The target is a DUF465 domain-containing protein from a Gammaproteobacteria bacterium: MRCNPTGVQVINNPLTNEEIQALRKKLDQLRLEHRDLDDIIDHLIHSDYPDQLQLKRLKTRKLRLKDLIKQVESRLIPDLDA
The starting binder is an antibody Fv, with each chain numbered sequentially from its first residue: VH: QVQLVQSGAEVKKPGSSVKVSCKASGGPIKSYIISWVRQAPGQGLEWMGWIKRGLDLKNYAQKFQGRVIITADESSNTAYMELNSLKSEDTAVYYCAKMMRYKGPSSSSSSSENEAIWGQGTMVTVSS VL: DIVLTQTPLSLPVSLGDQASISCRSSQSLVNSYGDTYLHWYLQKPGQSPKLLIYKVSNRASGVPDRFSGSGSGTDFTLKISRVEAEDLGVYFCSQEYSYQDITFGAGTKLELK

Structure prediction before any mutation:
């Protein structure tokens, strides 16, 4: 299955500058959320009484964030400015 | 640059409550872990709890469990710490602090964003 | 609770002296990934604490290289190679091994003789 719920169509409609900036802002936000979640999960694993249900929810959310990041990345031109 | 600005000093009577605010600038508060730490006059630092608003996650130190409520409001970019059933030994400076991040890009230009930043402190005096 | 014991509690110095401050943890602060969550803060009079050293030995932004941290497991040291006037204040070690038990040492006051 491709990038969005209906799959990414191979579309040659160029994104506007405004759309690119919106996607880059979204991508920055998603990457920060993923990093923060990863950091928190690592600390909670070393907790005295880790809540396994909470950890499962957080790990699932981390996977969802990673998938969303890939979707946003694929909507930007494949060679995003390094 | 992230900055944390706290509400002003308060004088309270025993048995009452106090709610200290901590307004963030330079970034969205939901992306931070905001910790609350207090310092009684002439004494060391004592952690009270933290909130990660973006994950709906919070923890309280066992000593304060049941008396402290830590919240954050995204629309005002402000965190709050409420301490109930005040006693004279609760007289202290109360700090909010953005916790450091341990993970990030190795060459990140946001290294100061990863570092811990503390608010200026709020003196709370509890006296009869 | 993880207890951090700092020694000395007061350290009188002359400007230009080397200073050394110890922090001992009641348990290892090394996690299963090899990270050690021991940090140092400086609190100057009338100011909030400011991060000085994180994860044992990493200097925070803008911290001069006369500050160095070392140690492992349970024993940690902060050194100042040549004390300057702006270094005076109270030094705290802190640990956040787990986000359930964040604690601080009692502090070491670095002051002029």
């Amino acid at each position: 299955m491709r990038c969005n719920p209906t799959g990414v169509q191979v579309i040659n409609n160029p994104l506007t500058n405004e759309e690119i900036q919106a996607l880059r802002k979204k991508l920055d936000q998603l990457r920060l959320e993923h990093r923060d979640l990863d950091d928190i999960i690592d600390h909670l694993i070393h907790s005295d009484y880790p809540d396994q249900l909470q950890l499962k929810r957080l790990k699932t959310r981390k996977l969802r964030l990673k998938d969303l990041i890939k979707q946003v990345e694929s909507r930007l031109i494949p060679d995003l400015d390094a | 640059q992230v900055q944390l600005v706290q509400s002003g000093a308060e004088v309270k009577k025993p048995g009452s409550s106090v709610k200290v605010s901590c307004k963030a600038s330079g970034g969205p508060i939901k992306s931070y872990i905001i910790s609350w730490v207090r310092q009684a006059p002439g004494q060391g630092l004592e952690w009270m709890g933290w909130i990660k608003r973006g994950l709906d996650l919070k923890n309280y130190a066992q000593k304060f469990q049941g008396r402290v409520i830590i919240t954050a409001d995204e629309s005002s970019n402000t965190a709050y710490m409420e301490l109930n059933s005040l006693k004279s030994e609760d007289t202290a400076v109360y700090y909010c602090a953005k916790m450091m991040r341990y993970k990030g890009p190795s060459s990140s230009s946001s290294s100061s964003e990863n570092e811990a930043i503390w608010g200026q402190g709020t003196m709370v005096t509890v006296s009869s | 609770d993880i207890v951090l014991t700092q020694t000395p509690l007061s350290l009188p110095v002359s400007l230009g002296d080397q200073a050394s401050i110890s922090c001992r943890s009641s348990q290892s602060l090394v996690n299963s990934y090899g990270d050690t969550y021991l940090h140092w803060y400086l609190q100057k009079p009338g100011q909030s604490p400011k991060l000085l050293i994180y994860k044992v030995s990493n200097r925070a932004s803008g911290v001069p290289d006369r500050f160095s941290g070392s140690g492992s497991g349970t024993d940690f040291t902060l050194k100042i190679s040549r004390v300057e006037a702006e270094d005076l204040g109270v030094y705290f070690c802190s640990q956040e091994y787990s986000y359930q038990d964040i604690t601080f040492g009692a502090g070491t006051k670095l002051e002029l003789k």
Structures and outcomes alike are computed; none of the effects described here has been measured in an experiment.

## Heavy-chain G54F/M100P

The starting design serves as the first template, the version each variant is compared with. This variant changes two heavy-chain loops: Gly54 in CDR-H2 becomes Phe, and Met100 in CDR-H3 becomes Pro. The template has no reliable modelled pose, so neither old residue can be assigned a contact. When introduced into this binder, G54F/M100P is predicted to impair binding to the target, and the template stays. The variant has no reliable pose either. Phe adds bulk where Gly had no side chain, and Pro stiffens the backbone; either may be at fault.

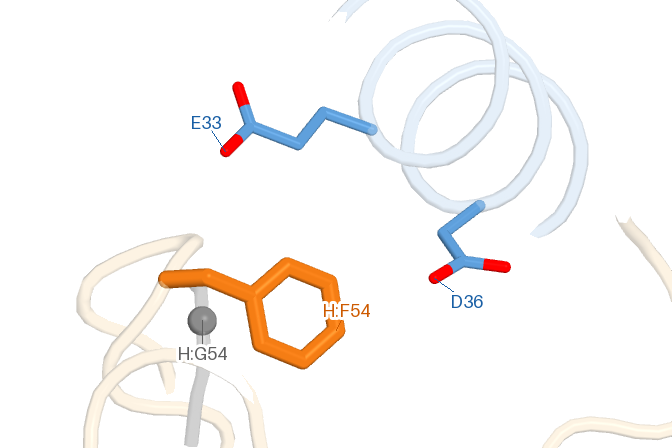
Close-up of heavy-chain G54F, with the old side chain in gray, the new one in orange and the target's Glu33 and Asp36 in blue. Each close-up shows one of several predicted models, with close polar atoms joined by dashes; the description keeps to bonds found in a majority of the models.

## Heavy-chain L55Q

One residue along CDR-H2, heavy-chain Leu55 becomes Gln, exchanging a hydrophobic side chain for a polar one of similar length. What Leu55 touches is unknown, again for want of a dependable pose. Looking at L55Q, the predicted binding verdict is unfavorable, and the template is kept. No contacts are available to explain the result.

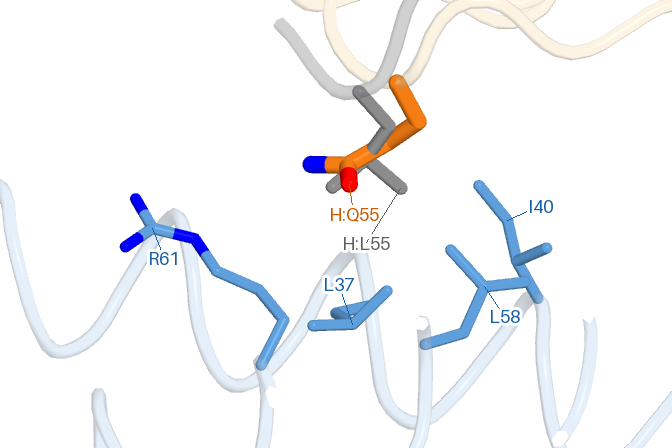
Close-up of heavy-chain L55Q near the target's Leu37, Ile40, Leu58 and Arg61.

## Heavy-chain L55M with light-chain S98Y

Here heavy-chain Leu55 becomes Met, still hydrophobic but more flexible, while light-chain Ser98 in CDR-L3 becomes the much larger Tyr. The model gives no trustworthy contacts for either original residue. All told, the L55M/S98Y variant is predicted to bind the target more weakly, so the template does not change. Met preserves the hydrophobic character of position 55, so lost hydrophobicity is an unlikely cause. The added bulk of Tyr98 may contribute, but the two substitutions are not separated.

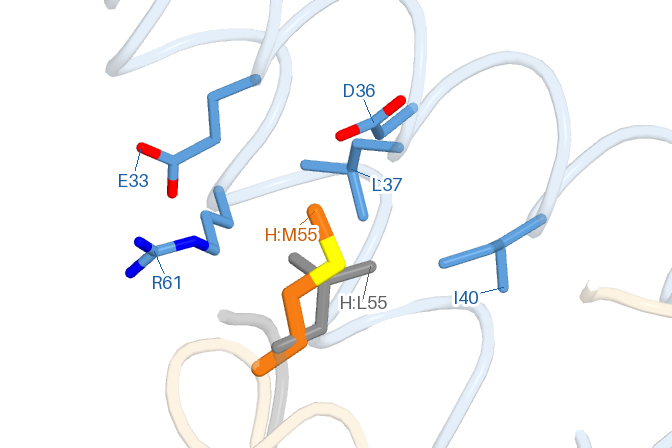
Close-up of heavy-chain L55M with the target's Glu33, Asp36, Leu37, Ile40 and Arg61.

## Heavy-chain I33Y with light-chain Y99K

Heavy-chain Ile33, in CDR-H1, becomes Tyr, and light-chain Tyr99, in CDR-L3, becomes Lys. The first gains an aromatic ring; the second trades one for a positive charge. The partners of both old residues are unresolved. Computationally, the binder carrying I33Y/Y99K is expected to bind comparably to the template, which is retained. With no clear pose, it is impossible to say whether both substitutions are tolerated or one offsets the other.

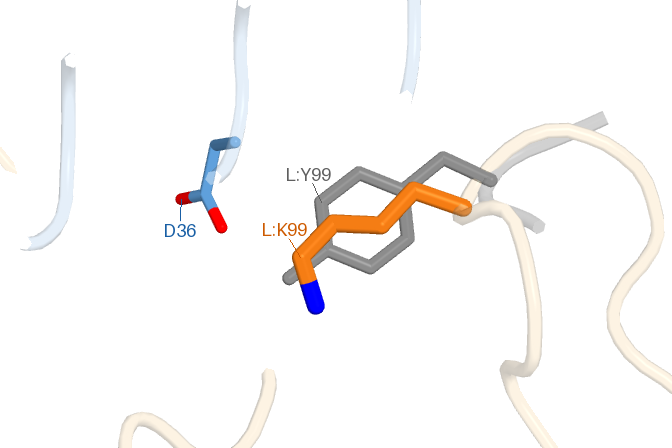
Close-up of light-chain Y99K near the target's Asp36, with the old binder laid onto the new pose.

## Heavy-chain L57T/Y102S

Leu57 in CDR-H2 becomes Thr and Tyr102 in CDR-H3 becomes Ser, both in the heavy chain. Each loses hydrophobic surface, and the second also loses an aromatic ring. Their contacts in the template cannot be read with confidence. L57T/Y102S, when placed in the template, is expected to shift binding unfavorably, and the variant is set aside. Reduced hydrophobic surface is a plausible reason, though the pair cannot be split.

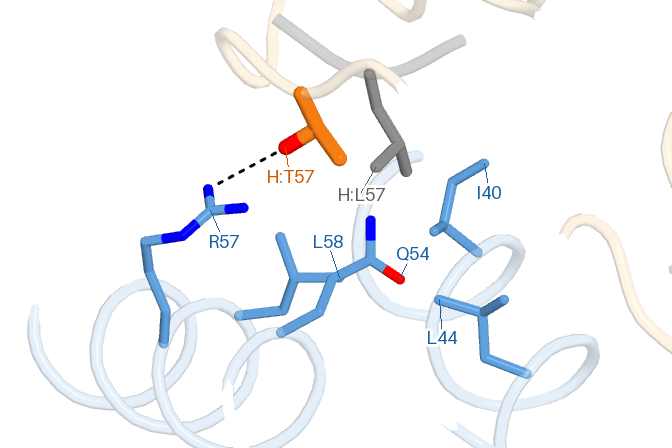
Close-up of heavy-chain L57T with the target's Ile40, Leu44, Gln54, Arg57 and Leu58.

## Heavy-chain R101E with light-chain Q100S

Heavy-chain Arg101 in CDR-H3 becomes Glu, reversing its charge, and light-chain Gln100 in CDR-L3 is shortened to Ser. Neither has an established contact in the template. Carrying R101E/Q100S, the binder is predicted to attach to the target less firmly, and the template remains in place. The target's helices carry many acidic residues, so a new negative charge probably meets repulsion, although the shorter Ser100 could also play a part.

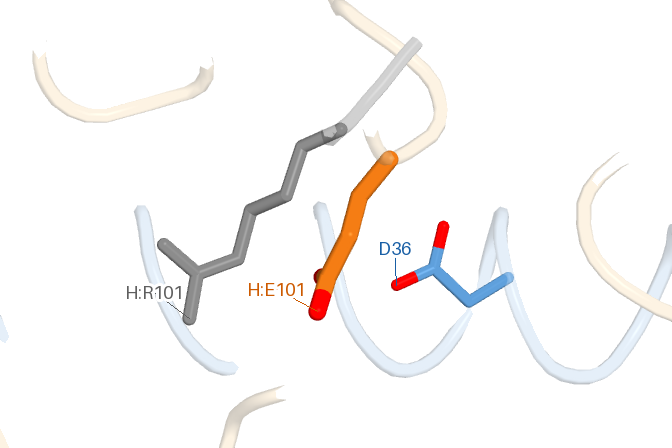
Close-up of heavy-chain R101E near the target's Asp36, with the old binder laid onto the new pose.

## Heavy-chain I33A/N114S

Heavy-chain Ile33 in CDR-H1 is cut back to Ala, and Asn114, late in CDR-H3, becomes Ser. The template offers no firm contacts for either. When introduced into this binder, I33A/N114S is predicted to impair binding to the target, leaving the template as it was. Ala has far less hydrophobic surface than Ile, which may matter; the contribution of Ser114 is unknown.

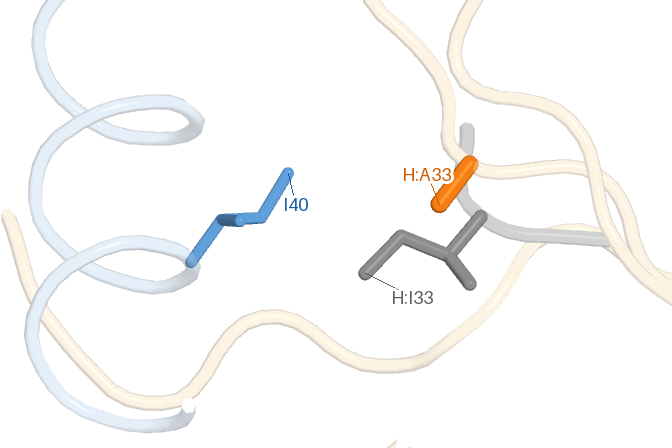
Close-up of heavy-chain I33A near the target's Ile40.

## Heavy-chain L55H

Heavy-chain Leu55 now becomes His, a polar ring that can carry positive charge. The old residue's surroundings are still uncertain. Looking at L55H, the predicted verdict is unfavorable, and the template stands. Gln and Met also fare worse here, the latter alongside a second substitution, so no single property of the side chain accounts for all three results.

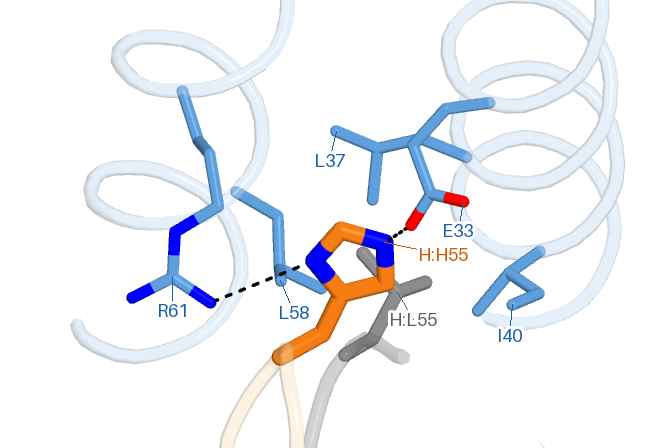
Close-up of heavy-chain L55H with the target's Glu33, Leu37, Ile40, Leu58 and Arg61.

## Heavy-chain R101E/Y102K

Two neighbors in CDR-H3 change together: heavy-chain Arg101 becomes Glu, and Tyr102 becomes Lys. A positive charge is thereby moved one position along, and an aromatic ring is lost. The template's own contacts here are not defined. All told, the R101E/Y102K variant is predicted to bind the target more weakly and is not adopted. Glu101 may again be repelled by the acidic target, but the loss of Tyr102 is an equally possible cause.

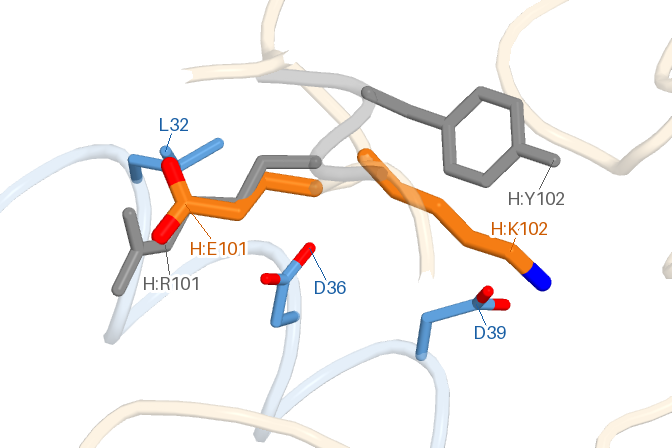
Close-up of heavy-chain R101E/Y102K with the target's Leu32, Asp36 and Asp39, the old binder laid onto the new pose.

## Heavy-chain L57D/P105S

Heavy-chain Leu57 in CDR-H2 becomes Asp, and Pro105 in CDR-H3 becomes Ser. One swaps a hydrophobic side chain for a negative charge; the other frees a rigid stretch of backbone. No contact can be confidently given for either old residue. Computationally, the binder carrying L57D/P105S is expected to bind unfavorably compared with the template, which is kept. Losing the hydrophobic side chain at 57 is a possible reason, with the effect of Ser105 unresolved.

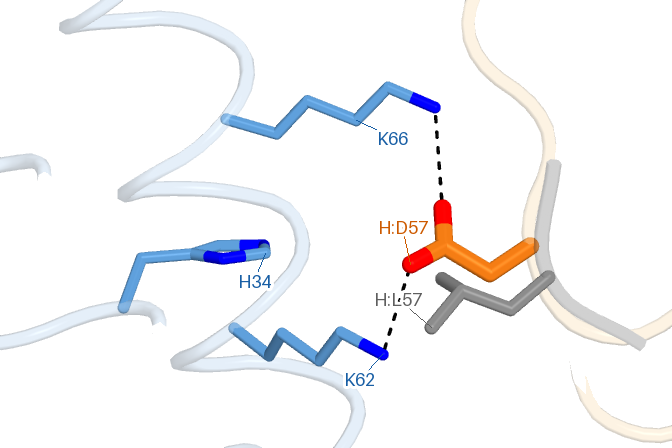
Close-up of heavy-chain L57D with the target's His34, Lys62 and Lys66, the old binder laid onto the new pose.

## Light-chain S32G/Y33K

Adjacent residues in CDR-L1 change: light-chain Ser32 becomes Gly, and Tyr33 becomes Lys. What the originals touch is not known. S32G/Y33K, when placed in the template, is predicted to shift binding favorably, and this variant becomes the new template. It also has a clearer pose. Lys33 forms salt bridges with the target's Asp38 and Asp42 and packs against Asp42, while Gly32 makes only marginal contact with His46. The gain probably owes much to positive charge meeting acidic residues, though Gly32 is not tested separately.

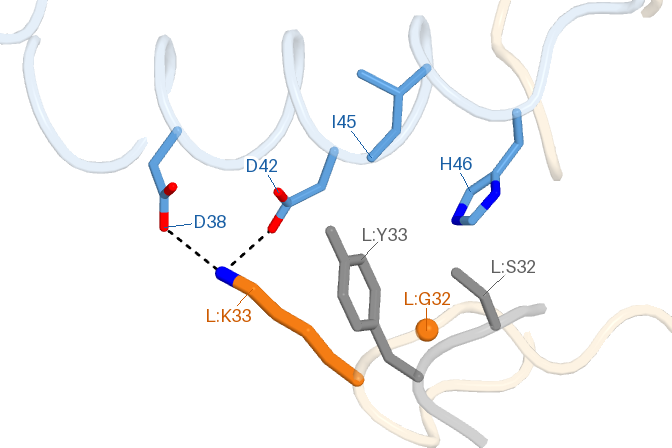
Close-up of light-chain S32G/Y33K with the target's Asp38, Asp42, Ile45 and His46.

## Light-chain Y99S

Light-chain Tyr99 in CDR-L3 becomes Ser. In the template, Tyr99 hydrogen-bonds to the target's Asp39 and packs against Ile40 and His43. Carrying Y99S, the binder is predicted to attach to the target far less firmly, and the template is unchanged. The variant no longer has a reliable pose. Ser is small and has no aromatic ring, so it probably cannot replace the packing Tyr provides.

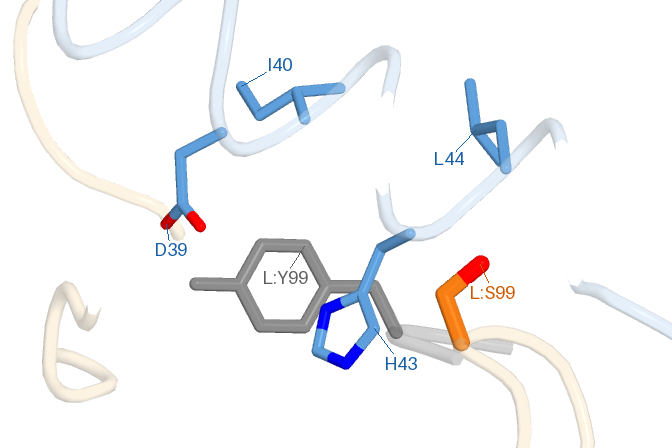
Close-up of light-chain Y99S with the target's Asp39, Ile40, His43 and Leu44.

## Heavy-chain L55Q on the current template

Heavy-chain L55Q returns, now alongside light-chain Gly32 and Lys33. Leu55 packs against the target's Leu37 and Arg61. When introduced into this binder, L55Q is predicted to improve binding to the target, and it is carried forward. Gln55 still packs on Leu37, and adds hydrogen bonds to Glu33 and Arg61, plus one from its backbone to Arg61. Elsewhere in the heavy chain, Lys52 gains a salt bridge with Glu33 and packs on Asp36, and Tyr102 packs on His43. A polar side chain plausibly suits the charged neighbors, yet the same substitution looked unfavorable on the earlier template, so its value depends on context.

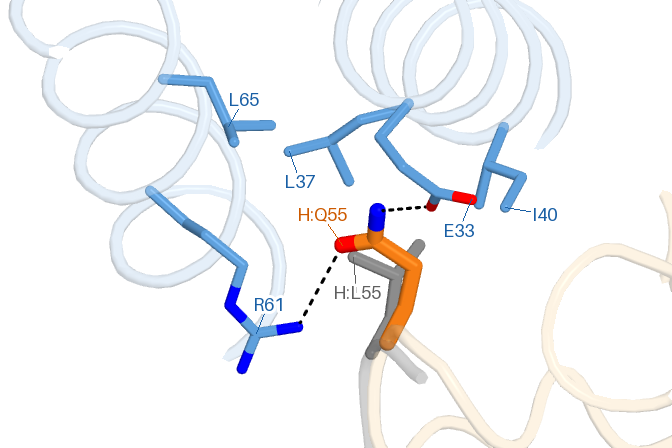
Close-up of heavy-chain L55Q with the target's Glu33, Leu37, Ile40, Arg61 and Leu65.

## Heavy-chain Q55F with light-chain Q100T

Heavy-chain Gln55, with the contacts just described, becomes Phe. Light-chain Gln100, which packs on the target's Leu44 and hydrogen-bonds to Ser47, becomes Thr. Looking at Q55F/Q100T, the predicted verdict is favorable, and the pair enters the template. Phe55 packs across Glu33, Asp36, Leu37, Ile40 and Arg61; Thr100 keeps the hydrogen bond to Ser47 and packs there too. In the heavy chain, the Gly54 backbone now hydrogen-bonds to Arg61, Leu57 packs on Gln54 and Lys103 on Arg35, while Lys52 loses its salt bridges with Glu33 and Asp36. The broad hydrophobic ring of Phe may outweigh those losses, but the share due to Thr100 is unknown.

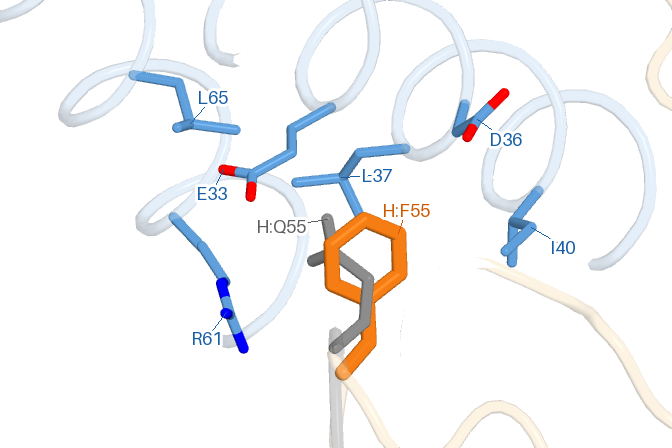
Close-up of heavy-chain Q55F with the target's Glu33, Asp36, Leu37, Ile40, Arg61 and Leu65.

## Heavy-chain G54S

Heavy-chain Gly54 becomes Ser, a small polar addition beside Phe55. Gly54 touches the target through its backbone, which hydrogen-bonds to Arg61. All told, the G54S variant is predicted to bind the target no differently, so the template keeps Gly54. Ser54 makes the same backbone hydrogen bond, and heavy-chain Lys52 regains a salt bridge with Asp36. The unchanged backbone contact fits a neutral result, although the extra salt bridge brings no predicted benefit.

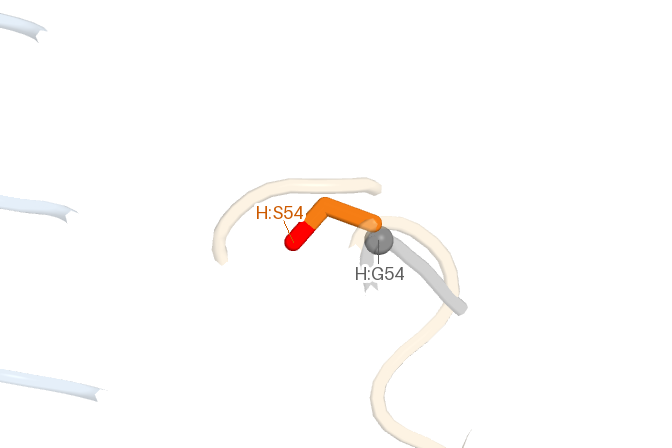
Close-up of heavy-chain G54S, where no target residue lies close enough to be drawn.

## The best design

The best design is the Q55F/Q100T variant. Relative to the start it carries heavy-chain L55F and light-chain S32G, Y33K and Q100T. It is predicted to bind far better than the starting design, through an interface modelled with moderate confidence.

Final design, heavy and light chains: VH: QVQLVQSGAEVKKPGSSVKVSCKASGGPIKSYIISWVRQAPGQGLEWMGWIKRGFDLKNYAQKFQGRVIITADESSNTAYMELNSLKSEDTAVYYCAKMMRYKGPSSSSSSSENEAIWGQGTMVTVSS VL: DIVLTQTPLSLPVSLGDQASISCRSSQSLVNGKGDTYLHWYLQKPGQSPKLLIYKVSNRASGVPDRFSGSGSGTDFTLKISRVEAEDLGVYFCSQEYSYTDITFGAGTKLELK

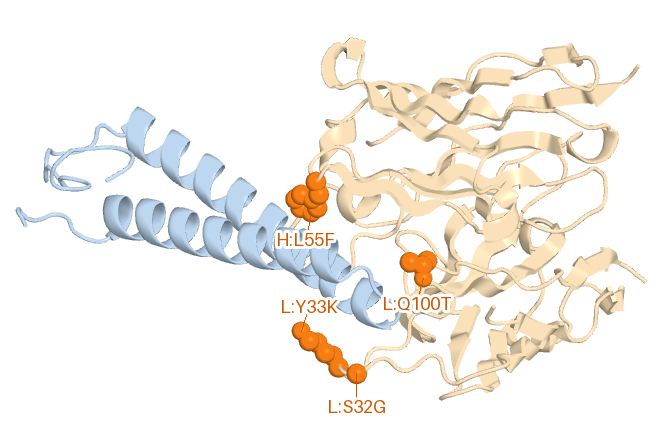
The whole final complex, with the target in pale blue, the binder in pale orange and the side chains that differ from the start as orange spheres.

## What this target wants from a binder

The predictions favor a binder that pairs positive charge with the target's acidic helices and sets hydrophobic or aromatic side chains against Leu37, Ile40 and His43.

For charge, the key positions are light-chain Lys33, which meets Asp42, and heavy-chain Arg101 and Lys103, which meet Asp36 and the Asp38/Asp42 pair. Glu at heavy-chain 101 is best avoided, though both variants carrying it had a second change.

For packing, heavy-chain 55 appears to favor Phe. Gln helps there only on the later template, and Phe arrived together with Thr100. Light-chain Tyr99 looks essential in the posed complex, where Ser is very costly; Lys seemed tolerated earlier, but on another template and beside I33Y. Heavy-chain Leu57 packs on Gln54 and Leu58, and Tyr102 on Asp39 and His43. Polar or charged replacements at either position coincide with weaker predicted binding, always in combination with another change. Heavy-chain Ile33 packs on Ile40, and trimming it to Ala is doubtful for the same reason.

Heavy-chain 54 contributes through its backbone, so a small residue is enough: Ser is neutral, while Phe, tested with M100P, is unfavorable. At light-chain 100, a short polar Thr can hold the hydrogen bond to Ser47.